Engineer: Which surface of the target does the binder cover?

Analyst: An exposed strand edge and the neighbouring helices of a dinitrogenase iron-molybdenum cofactor biosynthesis domain-containing protein from Acidilobus. All structures and binding outcomes here are computed predictions, not measurements.

Engineer: The target sequence is: MRIAIFYGGQDFALQPLSRAEVLGIIDEEQKVVEQYENPAPEMGSQAAIEGLIELGAKAVIVRDDTLSQSEYKALKGQVKFMPTQLGNLYDVLEHLEEVKQGAKDQLEGLEQGESAQQES

The 72-residue minibinder starts as the parent sequence: DEERRAFRELLRRARRAARELRRNPRAAAAAAREGWEVTPPRRDPGGNLSVWILRYEGRVVLTLAYIPALLR

Co-folded model of the target and the binder:
Amino acid sequence: MRIAIFYGGQDFALQPLSRAEVLGIIDEEQKVVEQYENPAPEMGSQAAIEGLIELGAKAVIVRDDTLSQSEYKALKGQVKFMPTQLGNLYDVLEHLEEVKQGAKDQLEGLEQGESAQQES
Amino acid sequence: DEERRAFRELLRRARRAARELRRNPRAAAAAAREGWEVTPPRRDPGGNLSVWILRYEGRVVLTLAYIPALLR
């Protein structure tokens, strides 16, 4: 399975899709990480989303709630989401099976949910 | 739009070239004929990962790293 992940090129710290320096693809079958320049900082998040789909990613690892609504909407239905609290690429790789077990088709906090604004 | 499409095409070509290099060490000559410059793996000063670097027209397009946890 090919899994997209976004991180910094020097420290490998996970970063938001819109700002990350690297668009990484974890290829479990080939046992490599492919590291591409993330186009989002210069060309917008849609370019990164189209890029990871072109690269055959079936899932994306996201830290906390780093996706915007528009990014989530564009990814939903195209990839599974793998939320994580891990901070960098190496920690993700070391615990990859646990990260994969958290895969889901949608992120509840980003759905059009009245439950996120329950005030009474 | 055209810029994003050109970028996606470059990604596709880079992925294909990397796949061929992993399958066949002699693929470097074919990649060079297609305009790729391939830097073979070297040790990371602070780590043990081997890294392939693929450049196209002087620009780094793809870096491949082998992942020990995935090599089991």

Assume Arg4Tyr were introduced in the binder's first helix. Is binding predicted to drop?

Analyst: Yes, it is predicted to drop sharply. Arg4 lies against target Met43, Gln46 and Ala47 and forms a salt bridge with Glu50. Tyrosine leaves the complex without a reliable placement, perhaps because its rigid ring fits poorly against that helix.

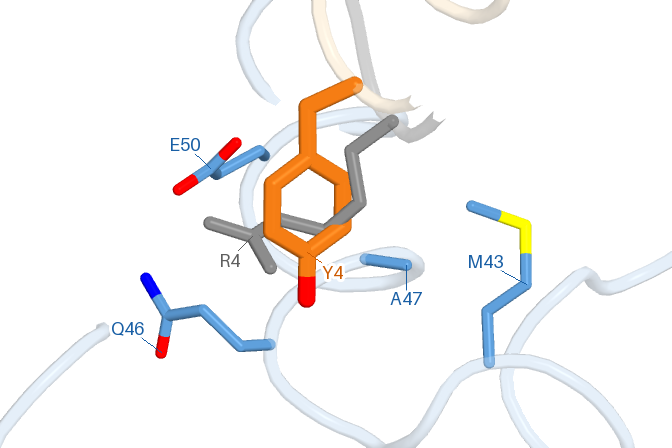
Arg4Tyr beside target Met43, Gln46, Ala47 and Glu50, with the old side chain gray, the new one orange and target residues blue. Dashes in these pictures mark polar contacts in a single prediction; the discussion ignores those that don't recur across predictions.

Engineer: What does Glu3Asp, next door, do to binding?

Analyst: Nothing notable; predicted binding holds steady. Glu3 rests on target Met43, which the shorter aspartate only grazes, so that contact seems to matter little. The parent sequence stays.

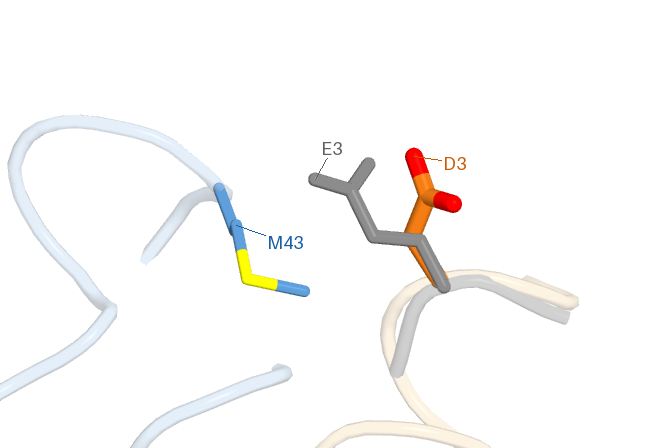
Glu3Asp beside target Met43.

Engineer: Predict the consequence of Arg72Lys, at the binder's tail, for target engagement.

Analyst: Probably no change. Both positive side chains merely brush target Lys31. Binder Leu49 also leaves target Tyr90, at no apparent cost. Arg72 stays.

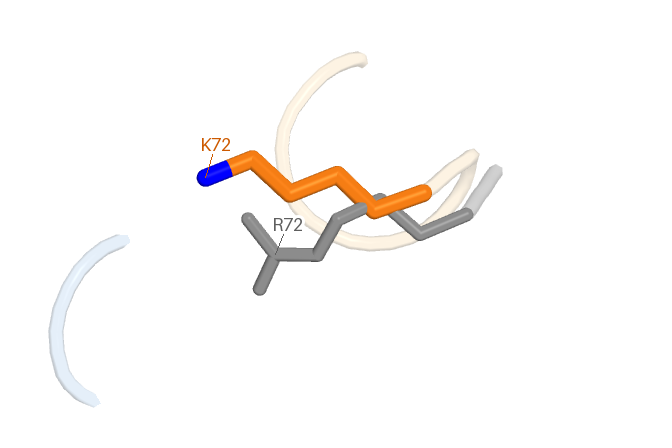
Arg72Lys, with no target residue near enough to draw.

Engineer: Arg15Phe, in the first helix: good idea or bad idea for binding?

Analyst: Bad idea; predicted binding drops. Despite the like charge of target Arg2, Arg15 packs against it and Leu55, and hydrogen-bonds to the Leu55 backbone. Phenylalanine cannot make that bond, which may be why its binding position is uncertain.

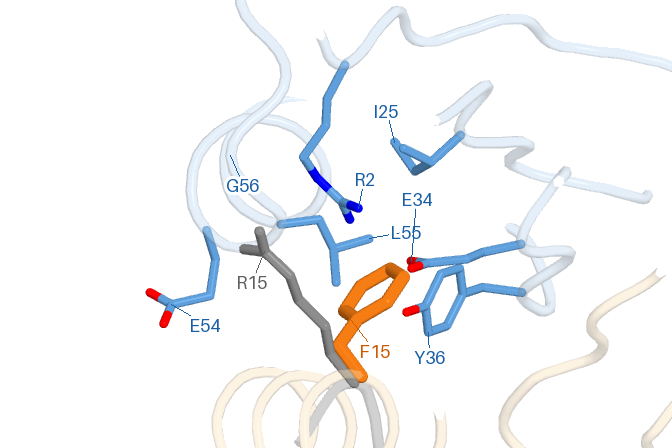
Arg15Phe, laid onto the parent's pose, near target Arg2, Glu54, Leu55 and Gly56.

Engineer: Could Ala69Met, in the last helix, cost the binder some of its grip?

Analyst: No, the modelled grip stays as before. Alanine hardly reaches target Leu93, whereas methionine lies against Tyr90. The added hydrophobic contact brings no evident gain, so Ala69 stays.

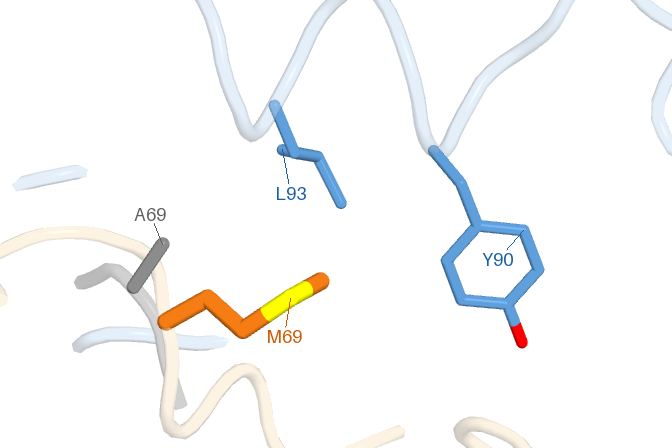
Ala69Met near target Tyr90 and Leu93.

Engineer: Assume Ala65Asp were introduced in the binder's third strand. Is binding predicted to drop?

Analyst: No, it is predicted to stay level. Aspartate retains alanine's backbone pairing with target Val33 and adds a hydrogen bond to Gln35. The cost of taking a charge out of water may offset that bond. Ala65 remains.

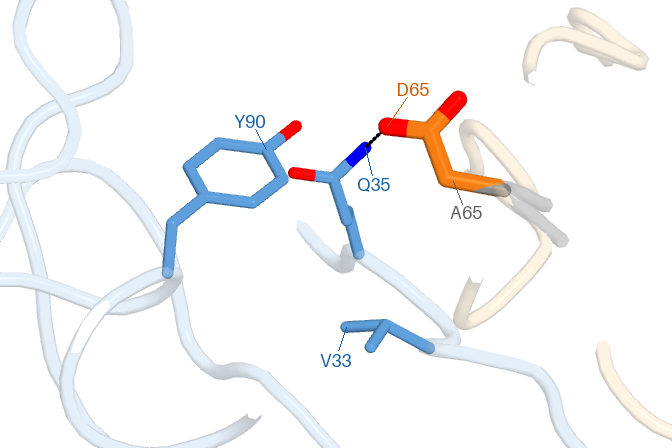
Ala65Asp near target Val33, Gln35 and Tyr90.

Engineer: What does Arg15Tyr do to binding?

Analyst: It weakens predicted binding, with no trustworthy arrangement of the complex. Tyrosine's hydroxyl does not appear to substitute for arginine's bond to the target Leu55 backbone. Both rings fare poorly, suggesting this spot suits a long, flexible hydrogen-bond donor.

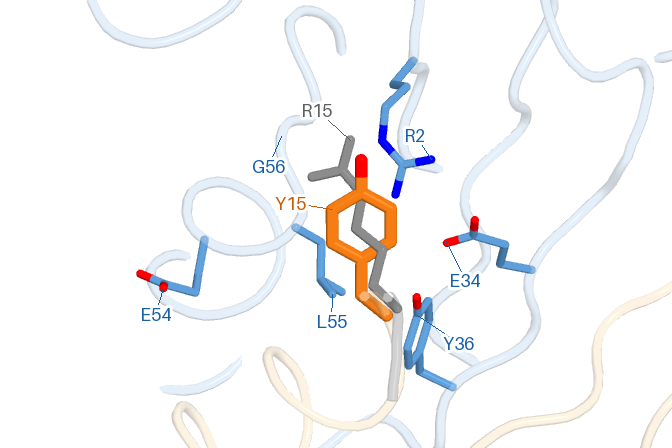
Arg15Tyr near target Arg2, Glu54, Leu55 and Gly56.

Engineer: Predict the consequence of Leu71Ile, in the last helix, for engagement.

Analyst: Probably no change. Either isomer sits against target Lys31. Binder Arg59 gains a salt bridge to target Glu42, while binder Ile67 loses its backbone bond to Lys31 and its packing on Val32. These shifts may cancel, and Leu71 stays.

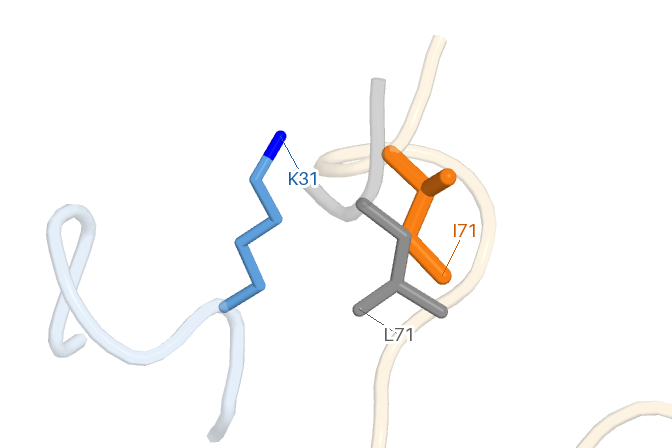
Leu71Ile beside target Lys31.

Engineer: Ala65Ile: good idea or bad idea?

Analyst: Good idea; predicted affinity rises, and this becomes the parent sequence. The backbone pairing with target Val33 persists, and isoleucine adds packing against Gln35. Its branched shape also favors strands. Those benefits plausibly outweigh binder Leu49 leaving target Tyr90 and binder Ile67 leaving Val32.

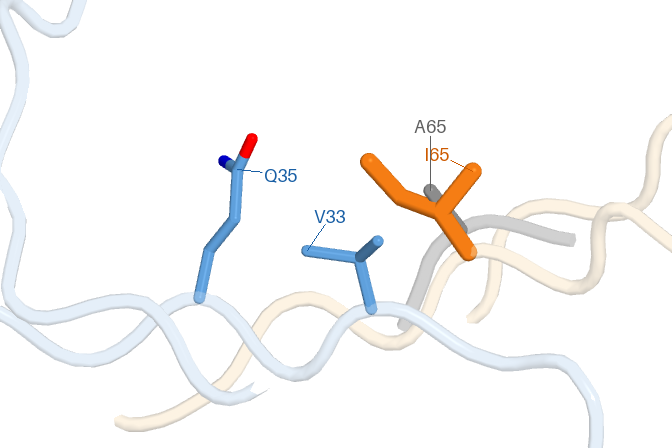
Ala65Ile beside target Val33 and Gln35.

Engineer: With Ile65 in place, could Arg12His, in the first helix, cost some grip?

Analyst: Yes, the predicted grip loosens. Arg12 forms a salt bridge with target Glu54. Histidine, shorter and mostly neutral, scarcely reaches it, which likely explains the drop.

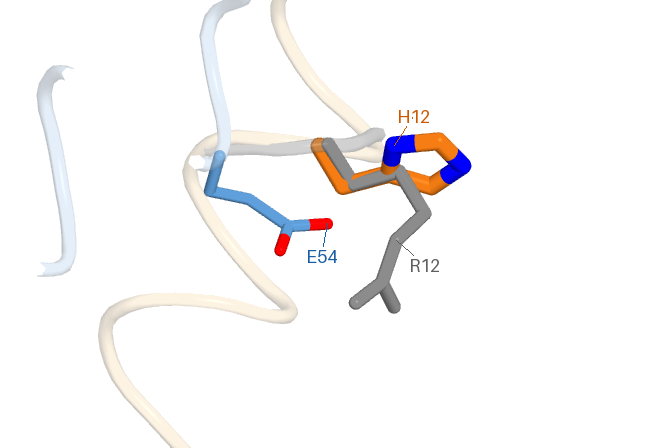
Arg12His beside target Glu54.

Engineer: Assume Arg4Ile were introduced. Is binding predicted to drop?

Analyst: No, it is predicted to stay level. Isoleucine gives up the salt bridge to target Glu50 and the Met43 contact, but packs against Gln46, Ala47 and Glu50. Binder Arg8 also gains a salt bridge to Glu54. Charge at position 4 thus seems dispensable, though the parent sequence keeps arginine.

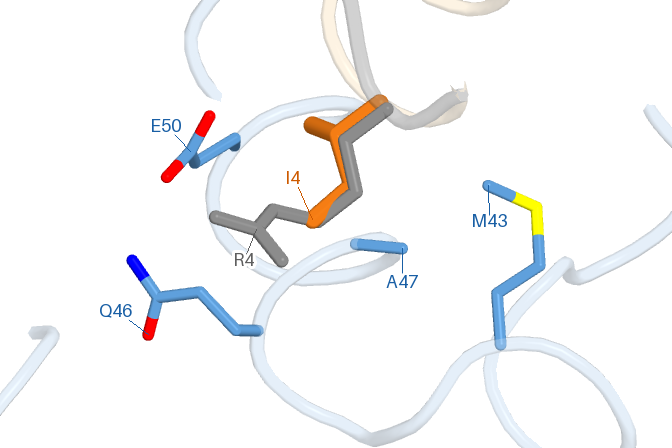
Arg4Ile beside target Met43, Gln46, Ala47 and Glu50.

Engineer: What does Arg59Met, in the third strand, do to binding?

Analyst: It weakens predicted binding. Arg59 pairs with the charge of target Glu37, whereas neutral methionine finds no lasting partner. Binder Phe7 also slips off target Met43. The missing salt bridge is the likeliest cause.

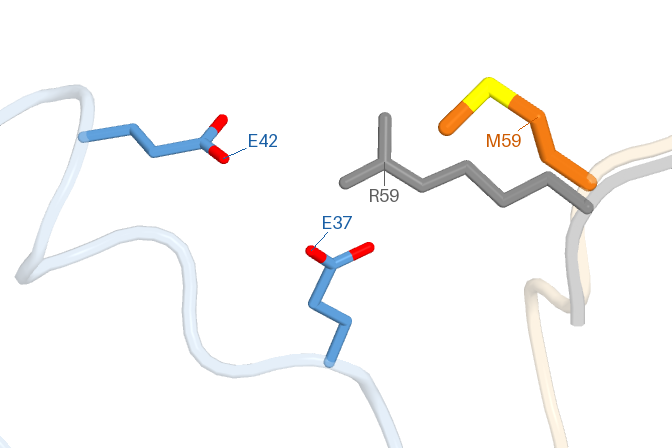
Arg59Met near target Glu37 and Glu42.

Engineer: Predict the consequence of Val61Asn, on the same strand, for engagement.

Analyst: Probably weaker engagement. Valine only skims target Gln35, Tyr36 and Glu37. Asparagine packs against Glu37 and hydrogen-bonds to it, with backbone pairing too, but binder Arg59 loses its salt bridge there. That looks like a poor trade.

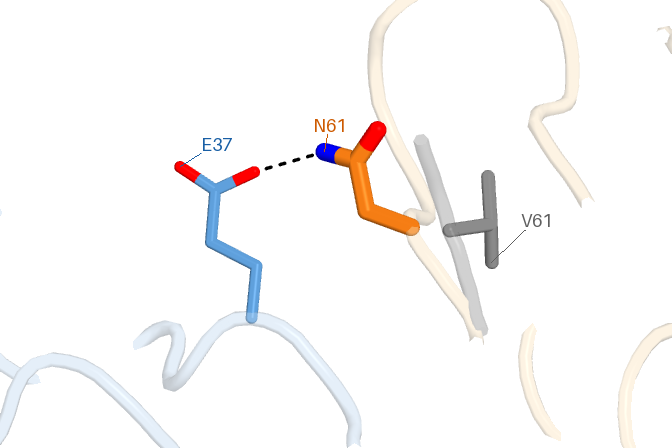
Val61Asn beside target Glu37.

Engineer: Arg4Val: good idea or bad idea?

Analyst: Bad idea; predicted binding drops. Valine touches target Met43 and Ala47 but loses arginine's contacts with Gln46 and Glu50. Binder Arg8 gains a salt bridge to Glu54 yet stops packing against it and Glu50. Since isoleucine is tolerated and tyrosine is not, valine may be too short for a site needing reach without a bulky ring.

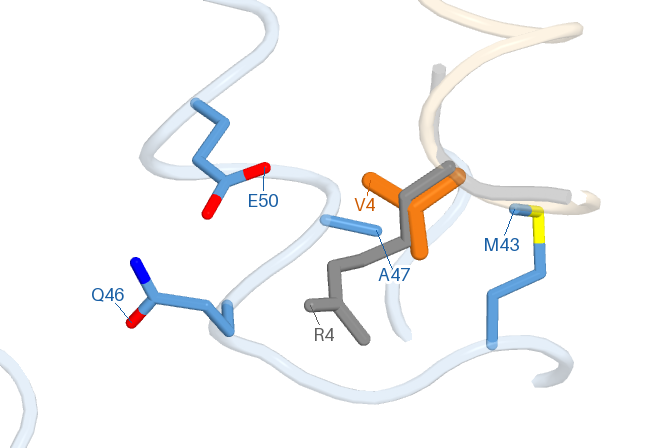
Arg4Val near target Met43, Gln46, Ala47 and Glu50.

Engineer: Could Val61Leu cost the binder some grip?

Analyst: Yes, the predicted grip loosens greatly, and no dependable binding position emerges. Valine's faint target contacts do not explain this. Leucine and asparagine both lack its branching next to the backbone, so valine may help hold the strand in shape.

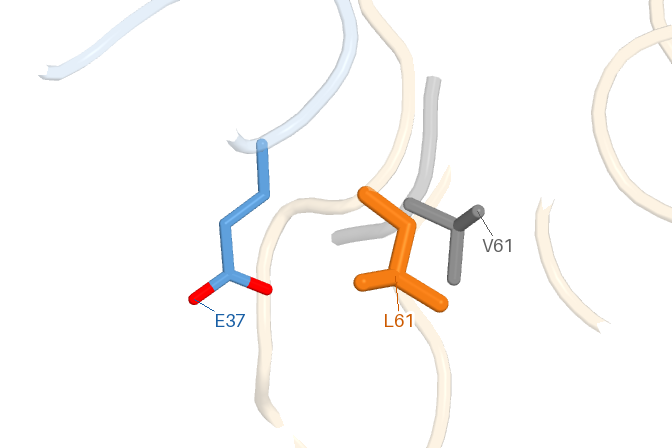
Val61Leu near target Glu37.

Engineer: Assume Tyr66Pro were introduced, where that strand meets the last helix. Is binding predicted to drop?

Analyst: No, it is predicted to rise substantially, and the replacement is kept. Tyrosine packs against target Lys31 and Val32, which proline only brushes. However, binder Ile67 now settles against both, and Leu70 reaches target Val33, while Leu71 leaves Lys31. Proline's constrained backbone may set the last helix in a better position.

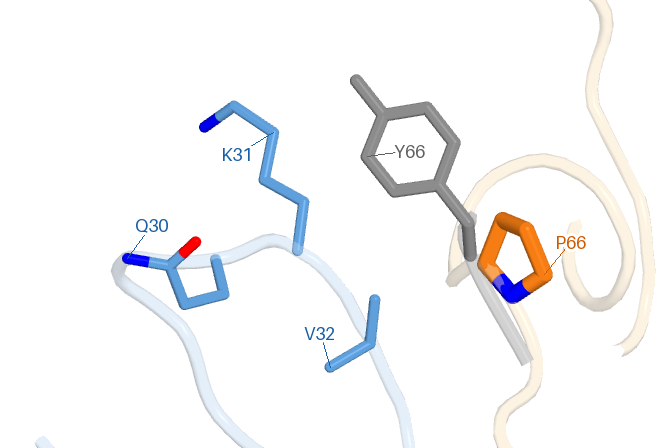
Tyr66Pro near target Gln30, Lys31 and Val32.

Engineer: Which design is best overall?

Analyst: The one combining Ala65Ile and Tyr66Pro, with a confidently modelled interface and far better predicted binding than the start: DEERRAFRELLRRARRAARELRRNPRAAAAAAREGWEVTPPRRDPGGNLSVWILRYEGRVVLTLIPIPALLR

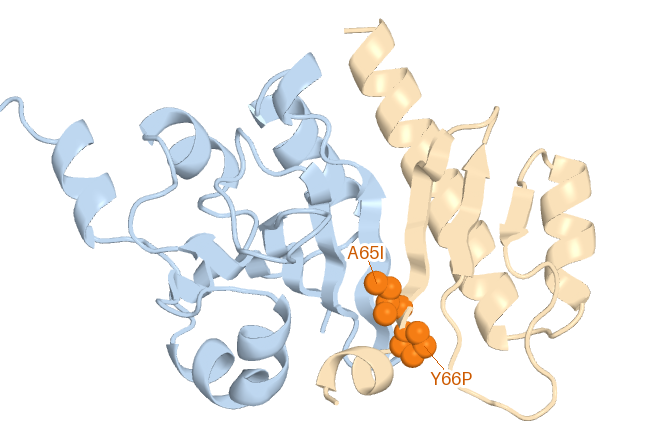
The final complex, with the target pale blue, the binder pale orange, and the side chains changed by Ala65Ile and Tyr66Pro as orange spheres.

Engineer: So what does this target want from a binder?

Analyst: Along the target's strand edge, the predictions favor backbone pairing from binder Thr63, Ile65 and Ile67, with a branched hydrophobic side chain at 65 and proline at 66. Binder Leu11, Leu62, Leu64, Leu70 and Leu71 supply further hydrophobic packing, although these were mostly left unvaried.

They also favor arginines at binder positions 12 and 59 for target Glu54 and Glu37, and at 15 for the Leu55 backbone. Arg8 pairs with target Glu50, and position 4 accepts arginine or isoleucine.

They argue against tyrosine or valine at 4, aromatic rings at 15, losing the charge at 12 or 59, and exchanging Val61 for leucine or asparagine. Positions 3, 69, 71 and 72 tolerate the replacements tried, without a predicted gain.